Student: The target is bacterial large ribosomal subunit protein bL21: MAYAIFEDSGTQFKVEPGDVLEVDLRPVAEGTDTITFDKVLLISGDAGVKIGQPLVSGATVTAKLLGQIKDDKIFVERFTRRKGFHRRVGHRQKYLAIKIEAING

The starting nanobody is: QVQLVESGGGLVRTGGSLRLSCAASGSGAYISIAKWYRQAPGLQREWIATISNGDDVTYASSVEGRFTGSRENEETVYLYLNNLEPEDTAVYYCEVIDLREKDEYWGQGTQVTVSS

Structure prediction before any mutation:
């Protein structure tokens, strides 16, 4: 199975087509359906491995934009002793959920 | 195994209102993100609203102020259509994403017809 490693916003992601993940927010025009990542560090496929130096030239990863979301710690009835107060511990960060469609390169 | 059913469409006069619902059922049903789309005859499918996992809702400019999305729970979301105009006539679709299971489902659509 093919996979790639790409870098976005200082984070590296190892992905295969069909993977669902979260990336940092960015400006997107209304109705945007696809995001393209061009900082590809490595591609592995049936024909072998391409390793970037530092980037694999011409490679991209395209993804379907699923939507803006909050992190998994959205809202909890402050039931825990948590470390851990509640709301006070901070706002939930917002991210973009994406689904990897293709590895090109 | 998961079934997604849209409902609430119908025939309504200009200025009327409808409530569309999108319900996921079956073992493992879960709505992380729900997206509403519509498609009028002869036109491309148009995104109209996204209901995120935190109950935040974003809208297309064409419907903002008239349509309201909301989440009842992890299995059911609504789209309230207010001040309907003939141009809102379309089949309305719900796309559901379950981020935990990495699954995506579409409903069959519900027809909304707005008469003059």
């Amino acid at each position: 199975m093919a996979y790639a490693i790409f870098e976005d916003s200082g984070t590296q992601f190892k992905v295969e087509p069909g993977d669902v993940l979260e990336v940092d927010l960015r400006p997107v025009a209304e109705g945007t359906d696809t995001i393209t990542f061009d900082k590809v560090l490595l591609i592995s496929g049936d024909a072998g491995v391409k390793i970037g130096q530092p980037l694999v030239s011409g490679a991209t990863v395209t993804a379907k934009l699923l939507g803006q979301i909050k992190d998994d710690k959205i809202f909890v009835e402050r039931f825990t002793r948590r470390k851990g107060f509640h709301r006070r511990v901070g706002h939930r960060q917002k991210y973009l959920a994406i689904k990897i469609e293709a590895i090109n390169g | 195994q998961v079934q997604l059913v849209e409902s609430g469409g119908g025939l309504v006069r200009t200025g009327g209102s409808l409530r569309l619902s999108c319900a996921a059922s079956g073992s493992g049903a879960y709505i992380s993100i729900a997206k509403w789309y519509r498609q009028a005859p002869g036109l491309q499918r148009e995104w109209i609203a996204t209901i995120s996992n935190g109950d935040d809702v974003t809208y297309a400019s064409s419907v903002e102020g008239r349509f309201t999305g909301s989440r009842e729970n992890e299995e059911t979301v609504y789209l309230y259509l207010n001040n309907l105009e003939p141009e809102d006539t379309a089949v309305y679709y719900c796309e559901v994403i379950d981020l935990r299971e990495k699954d995506e489902y579409w409903g069959q659509g519900t027809q909304v017809t707005v008469s003059s």

Tutor: Every structure and effect on binding discussed here comes from computation rather than measurement.

Student: Numbering sequentially along each chain, the first trial is p.Leu99Trp. The binder's Leu99, in CDR3, rests against target Ile69 and Ala97. What happens?

Tutor: Predicted affinity falls, and no reliable binding arrangement emerges. Tryptophan's rigid rings may be too bulky for this spot.

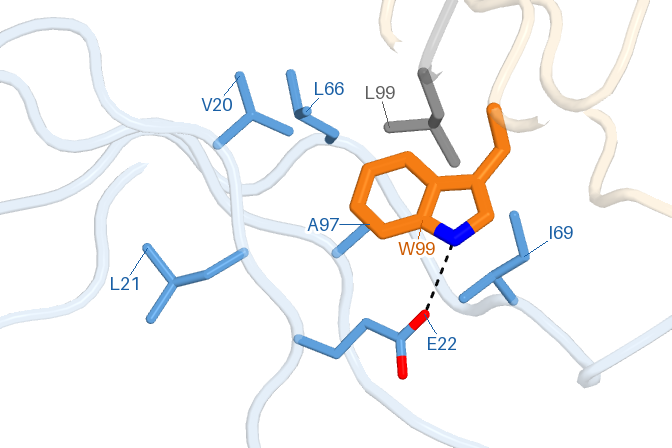
The p.Leu99Trp site, with the old side chain gray, the new one orange, and target residues including Ile69 and Ala97 blue. Here and below, any dashes link polar atoms that lie close in one sampled model; the text follows the consensus of the predictions, so the two can differ.

Student: What about p.Ile33Asn? This CDR1 isoleucine lies against target Leu66, Gly67 and Ile69.

Tutor: It brings a large predicted loss, leaving the binder's placement uncertain. A polar amide probably covers that hydrophobic patch poorly.

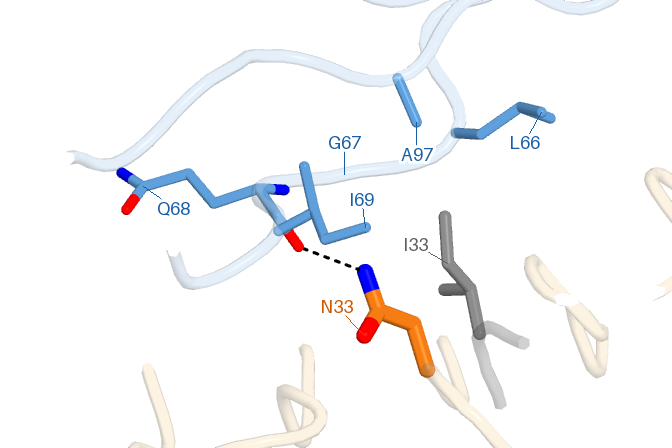
The p.Ile33Asn site with target Leu66, Gly67 and Ile69.

Student: And p.Ile33Arg/p.Lys35Met/p.Leu99Tyr/p.Lys102Ile? Besides those packing positions, it changes Lys35 in CDR1, which hydrogen-bonds to the backbone of target Leu65 and Leu66, and Lys102 in CDR3, which touches target Val20.

Tutor: Predicted affinity falls sharply, with no dependable pose. Putting charge on a hydrophobic patch or removing a hydrogen-bond donor could each hurt, but their effects cannot be separated here.

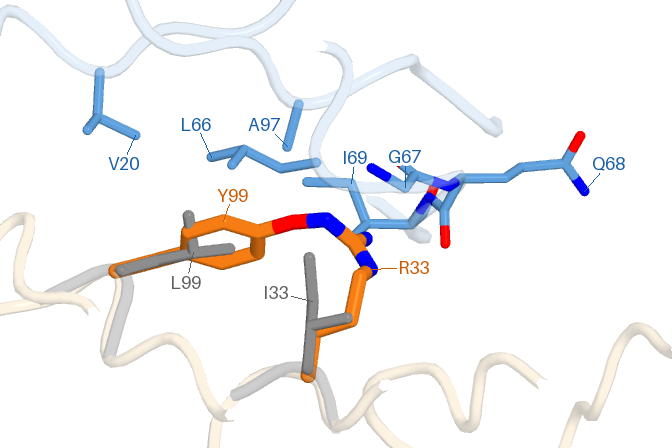
The p.Ile33Arg/p.Leu99Tyr substitutions laid onto the earlier pose, with target Val20, Leu66 and Ile69.

Student: What does p.Lys35Val do alone, replacing that backbone-binding lysine?

Tutor: The predicted loss is large, and the complex is poorly defined. Valine has neither lysine's reach nor its amino group, so those hydrogen bonds likely matter.

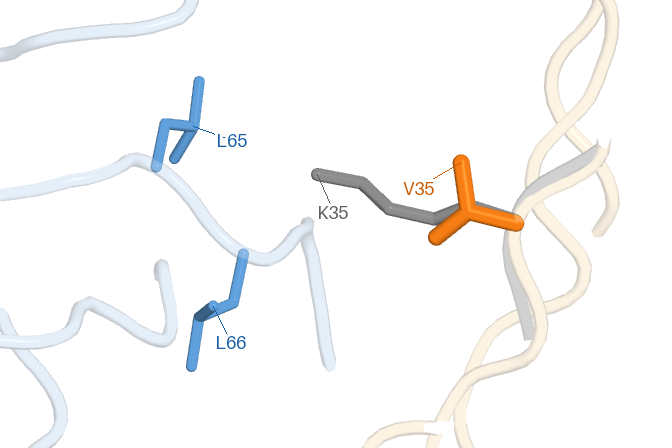
The p.Lys35Val substitution laid onto the earlier pose, with target Leu65 and Leu66.

Student: Next is p.Ile33Leu/p.Asn53Arg/p.Ile97Leu/p.Leu99Ser. Asn53 in CDR2 contacts target Ile69 and hydrogen-bonds to the Lys70 backbone, while Ile97 in CDR3 covers target Leu66.

Tutor: Predicted affinity falls steeply, and no contacts can be trusted. Serine may sacrifice hydrophobic packing and arginine may disturb the backbone bond, though neither is isolated.

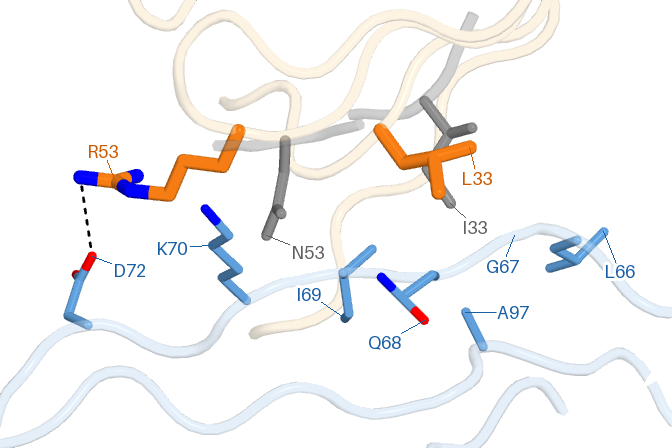
The p.Ile33Leu/p.Asn53Arg sites with target Leu66, Ile69 and Lys70.

Student: How about p.Ile33Leu/p.Gly54Tyr/p.Lys102Arg/p.Glu104Asp? Gly54 in CDR2 only grazes target Lys70, and Glu104 in CDR3 forms a salt bridge with target Lys64.

Tutor: This is a predicted gain, and it replaces the start as the working design. The binder shifts. Its Tyr54 lies against target Ile69, Lys70 and Lys94, and its Leu33 against Gly67 and Ile69. Arg102 pairs with target Asp19, hydrogen-bonds to the Lys14 backbone, and bonds backbone to backbone with Val20. Asp104 touches target Val20 and forms a salt bridge with Lys99.

Elsewhere, binder Tyr37 gains a hydrogen bond to target Lys64, and binder Leu99 reaches target Val20 and Leu21. Framework contacts with target Glu30 disappear, as does the bridge from binder Asp56 to target Lys94. Tyrosine's broad ring and arginine's branched hydrogen-bonding tip plausibly help, but the credit belongs to the set.

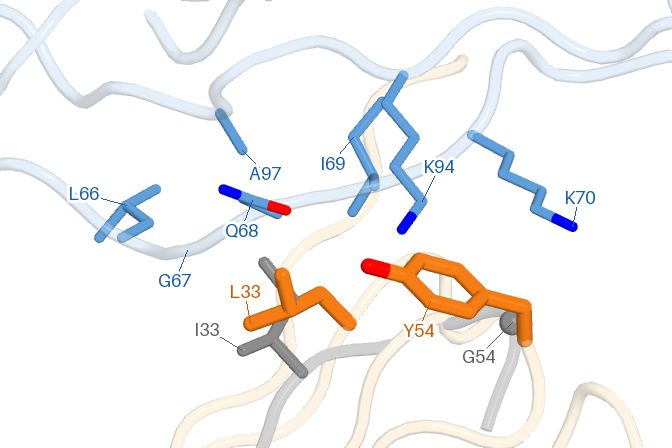
The p.Ile33Leu/p.Gly54Tyr sites with target Gly67, Ile69, Lys70 and Lys94.

Student: What of p.Ser52Val, where the CDR2 serine just brushes target Gln68?

Tutor: A large predicted loss follows. Valine only skims target Gln68 and Ile69, while binder Leu33 loses its packing with Gly67, and binder Asn53 and Tyr54 lose theirs with Ile69. Branching close to the backbone may displace these neighbours.

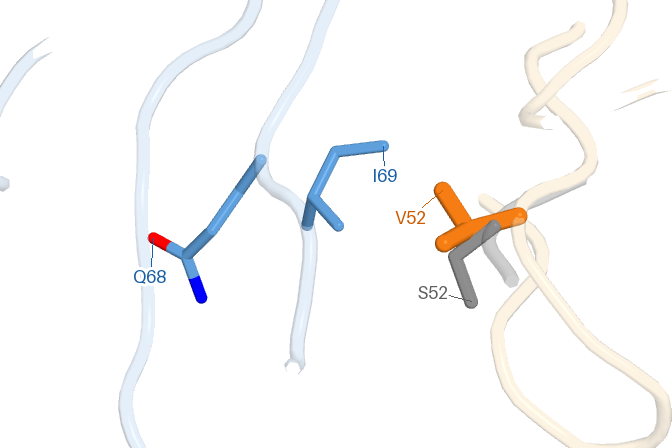
The p.Ser52Val site with target Gln68 and Ile69.

Student: And p.Asp103Arg? This CDR3 aspartate has only glancing contact with target Val20.

Tutor: Predicted affinity rises, so Arg103 joins the working design. It also hardly meets Val20, so contacts do not explain the gain. Positive charge might suit a region containing target Asp19 and Glu22.

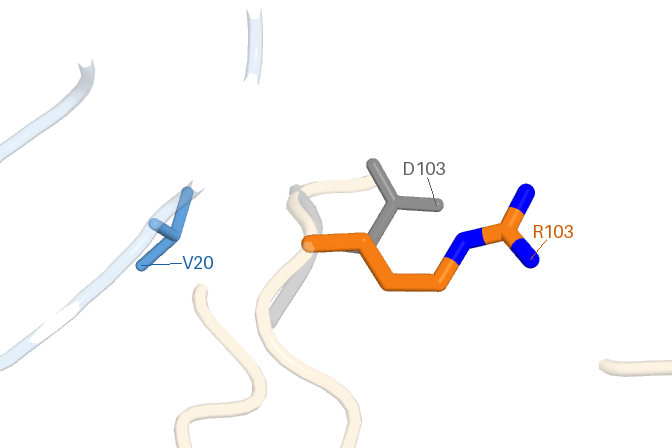
The p.Asp103Arg site with target Val20.

Student: Then what does p.Arg103Tyr do at that same peripheral position?

Tutor: It gives a predicted loss, and arginine stays. Tyrosine's contact with target Val20 is equally marginal, which fits a charge effect without proving one.

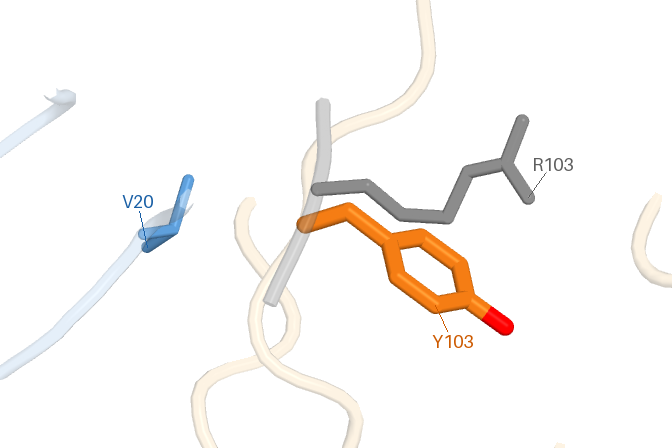
The p.Arg103Tyr site with target Val20.

Student: Consider p.Ser52Arg/p.Tyr54Asn/p.Glu95Trp/p.Ile97Arg. In the working design, Tyr54 now hydrogen-bonds to target Gln68 and leans on Ile69 and Lys70. Glu95 in CDR3 grazes target Lys64 and Leu66, and Ile97 still covers Leu66.

Tutor: Predicted affinity falls a long way, with no credible pose. Losing the tyrosine ring and putting charge against target Leu66 are possible causes, as is crowding.

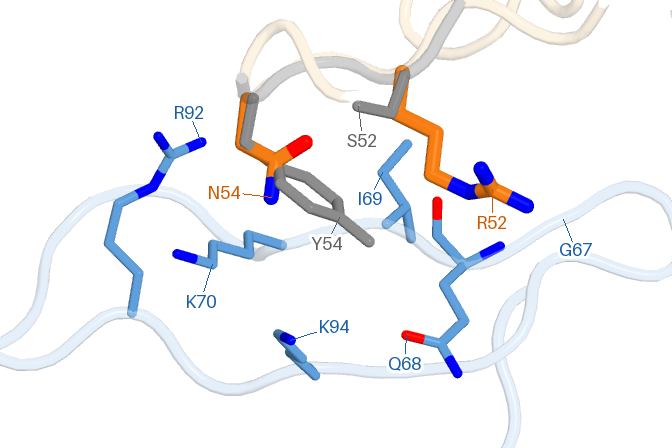
The p.Ser52Arg/p.Tyr54Asn substitutions laid onto the earlier pose, with target Gln68, Ile69 and Lys70.

Student: What about p.Lys35Tyr/p.Asn53His/p.Tyr54Phe/p.Asp104His? The old side chains bond to the target's Leu66 backbone, Lys70 backbone, Gln68 and Lys99, respectively.

Tutor: The result is a large predicted loss and an unresolved interface. Disturbing these polar links together probably removes interactions that orient the binder.

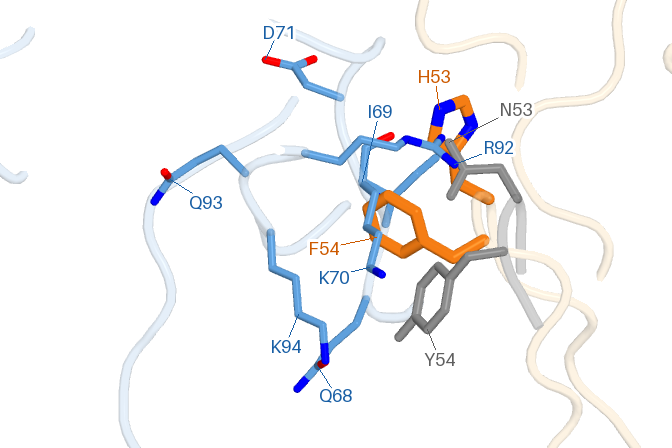
The p.Asn53His/p.Tyr54Phe substitutions laid onto the earlier pose, with target Gln68, Ile69 and Lys70.

Student: How does p.Ser52Asn fare, at the serine beside target Gln68?

Tutor: Predicted affinity is essentially unchanged, so serine stays. Asparagine likewise just brushes Gln68. Since it is larger than serine, valine's problem seems more likely to be shape or lack of polarity than size alone.

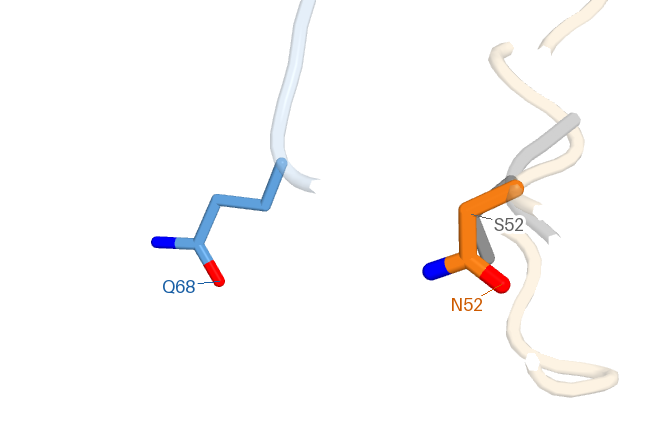
The p.Ser52Asn site with target Gln68.

Student: And p.Thr50Glu/p.Tyr54Phe/p.Glu95Pro/p.Leu99Met? Thr50 in CDR2 lightly touches target Leu66, and Leu99 now nestles among target Val20, Leu21, Glu22, Ile69 and Ala97.

Tutor: Predicted affinity falls sharply. Glu50 skims target Leu66 through Gln68, and Pro95 makes no lasting contact. Phe54 adds packing with target Lys94 but lacks the Gln68 hydrogen bond, and Met99 loses target Ala97. Binder Arg102 still bonds to the target's Val20 backbone, though no longer through its own. Proline may distort the base of CDR3, but no single cause is established.

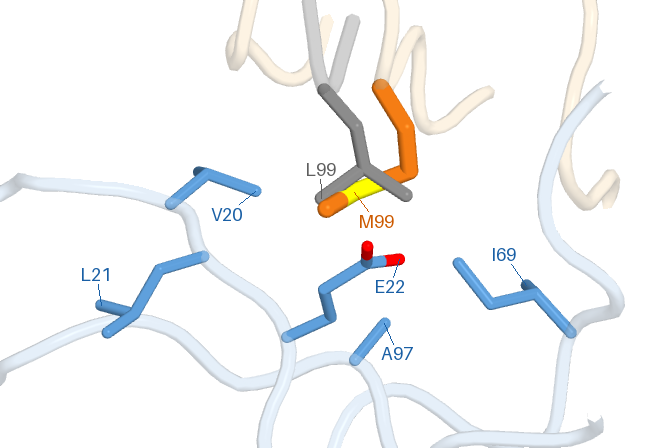
The p.Leu99Met site with target Val20, Leu21, Glu22, Ile69 and Ala97.

Student: What happens with p.Ser32Thr/p.Leu33Ile/p.Tyr54Gly/p.Arg102Lys? Ser32 in CDR1 grazes target Ile69, Leu33 now covers target Leu66, Gly67 and Ile69, and Tyr54 and Arg102 hold target Gln68 and Asp19, among others.

Tutor: There is a large predicted loss. Ile33 keeps the packing and Thr32 its faint contact, but Gly54 and Lys102 scarcely reach target Arg92 and Val20, respectively. The binder moves, and its Leu99 and Asp104 lose some packing. New polar links from binder Lys35, Ser52 and Asp56 apparently cannot compensate. This suggests that Tyr54, Arg102 or both matter.

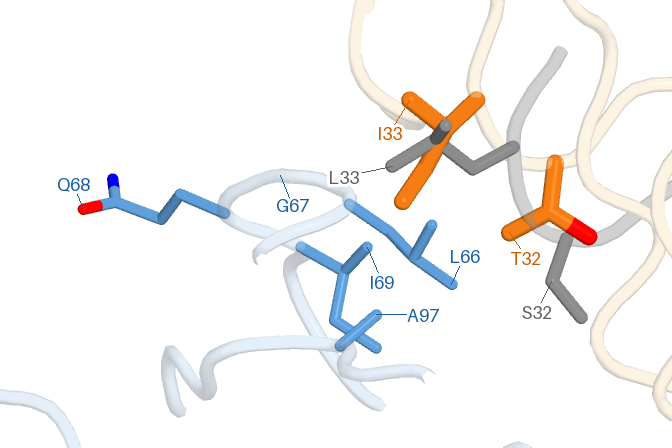
The p.Ser32Thr/p.Leu33Ile sites with target Leu66, Gly67 and Ile69.

Student: And p.Leu33Met/p.Asn53Trp/p.Tyr54Ser/p.Asp104Gly? The first three old residues all contact target Ile69, and Asp104 pairs with target Lys99.

Tutor: Predicted affinity falls heavily, and the binder cannot be placed reliably. Reshaping the packing around Ile69 while removing a salt bridge is probably too disruptive.

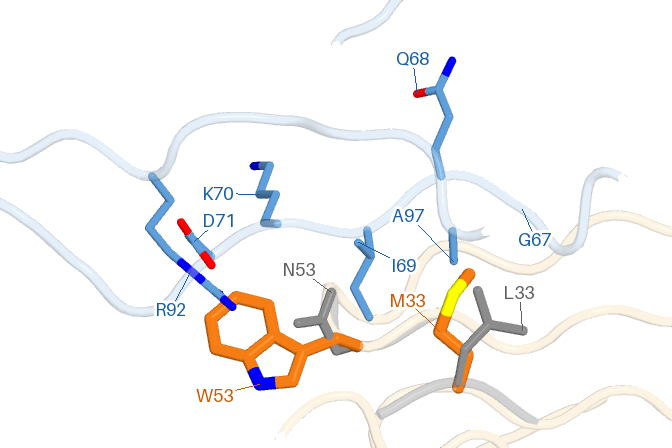
The p.Leu33Met/p.Asn53Trp substitutions laid onto the earlier pose, with target Gly67, Ile69 and Lys70.

Student: What does p.Ser32Thr do by itself, at the edge of target Ile69?

Tutor: Predicted affinity holds about level, and serine is retained. Threonine's contact stays faint, although binder Asn53 gains a backbone hydrogen bond to target Arg92. The earlier loss involving Thr32 therefore likely arises from the accompanying substitutions.

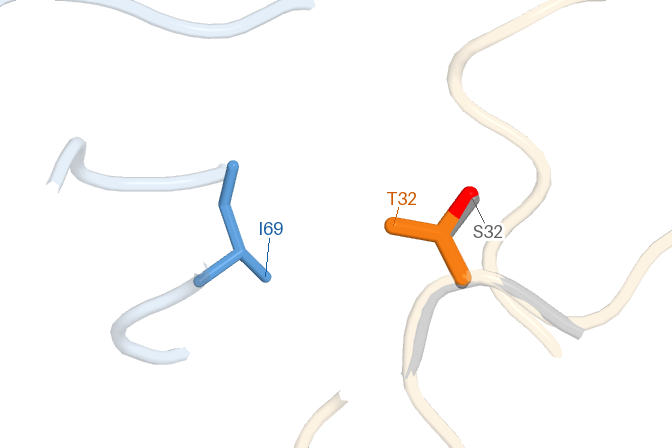
The p.Ser32Thr site with target Ile69.

Student: Which design comes out best overall?

Tutor: The one carrying p.Ile33Leu/p.Gly54Tyr/p.Lys102Arg/p.Asp103Arg/p.Glu104Asp. It shows a large predicted gain over the start, with moderate confidence in its interface. Its sequence is: QVQLVESGGGLVRTGGSLRLSCAASGSGAYISLAKWYRQAPGLQREWIATISNYDDVTYASSVEGRFTGSRENEETVYLYLNNLEPEDTAVYYCEVIDLRERRDYWGQGTQVTVSS

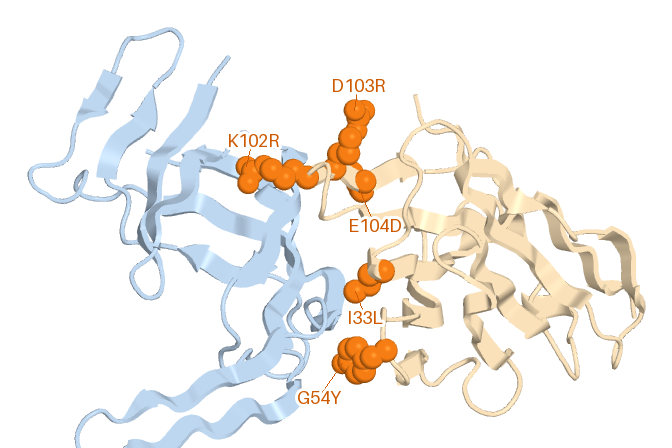
The whole final complex, with the target pale blue, the binder pale orange, and side chains that differ from the start as orange spheres.

Student: What does this target want from a binder?

Tutor: The predictions favor aliphatic side chains at binder positions 33, 97 and 99, covering target Leu66, Ile69, Ala97 and Val20. Around them, they favor binder Lys35 and Asn53 bonding to the target backbone, with binder Tyr37 reaching target Lys64. They also favor binder Tyr54 against target Gln68 through Lys70, Arg102 paired with target Asp19, and Asp104 paired with target Lys99, although these are supported only as a group. Arginine is preferred at binder position 103 despite little contact.

Binder position 32 tolerates serine or threonine, and 52 serine or asparagine. The clearest things to avoid, judging from single substitutions in the binder, are polar asparagine at 33, short nonpolar valine at 35, branched valine at 52 and bulky tryptophan at 99.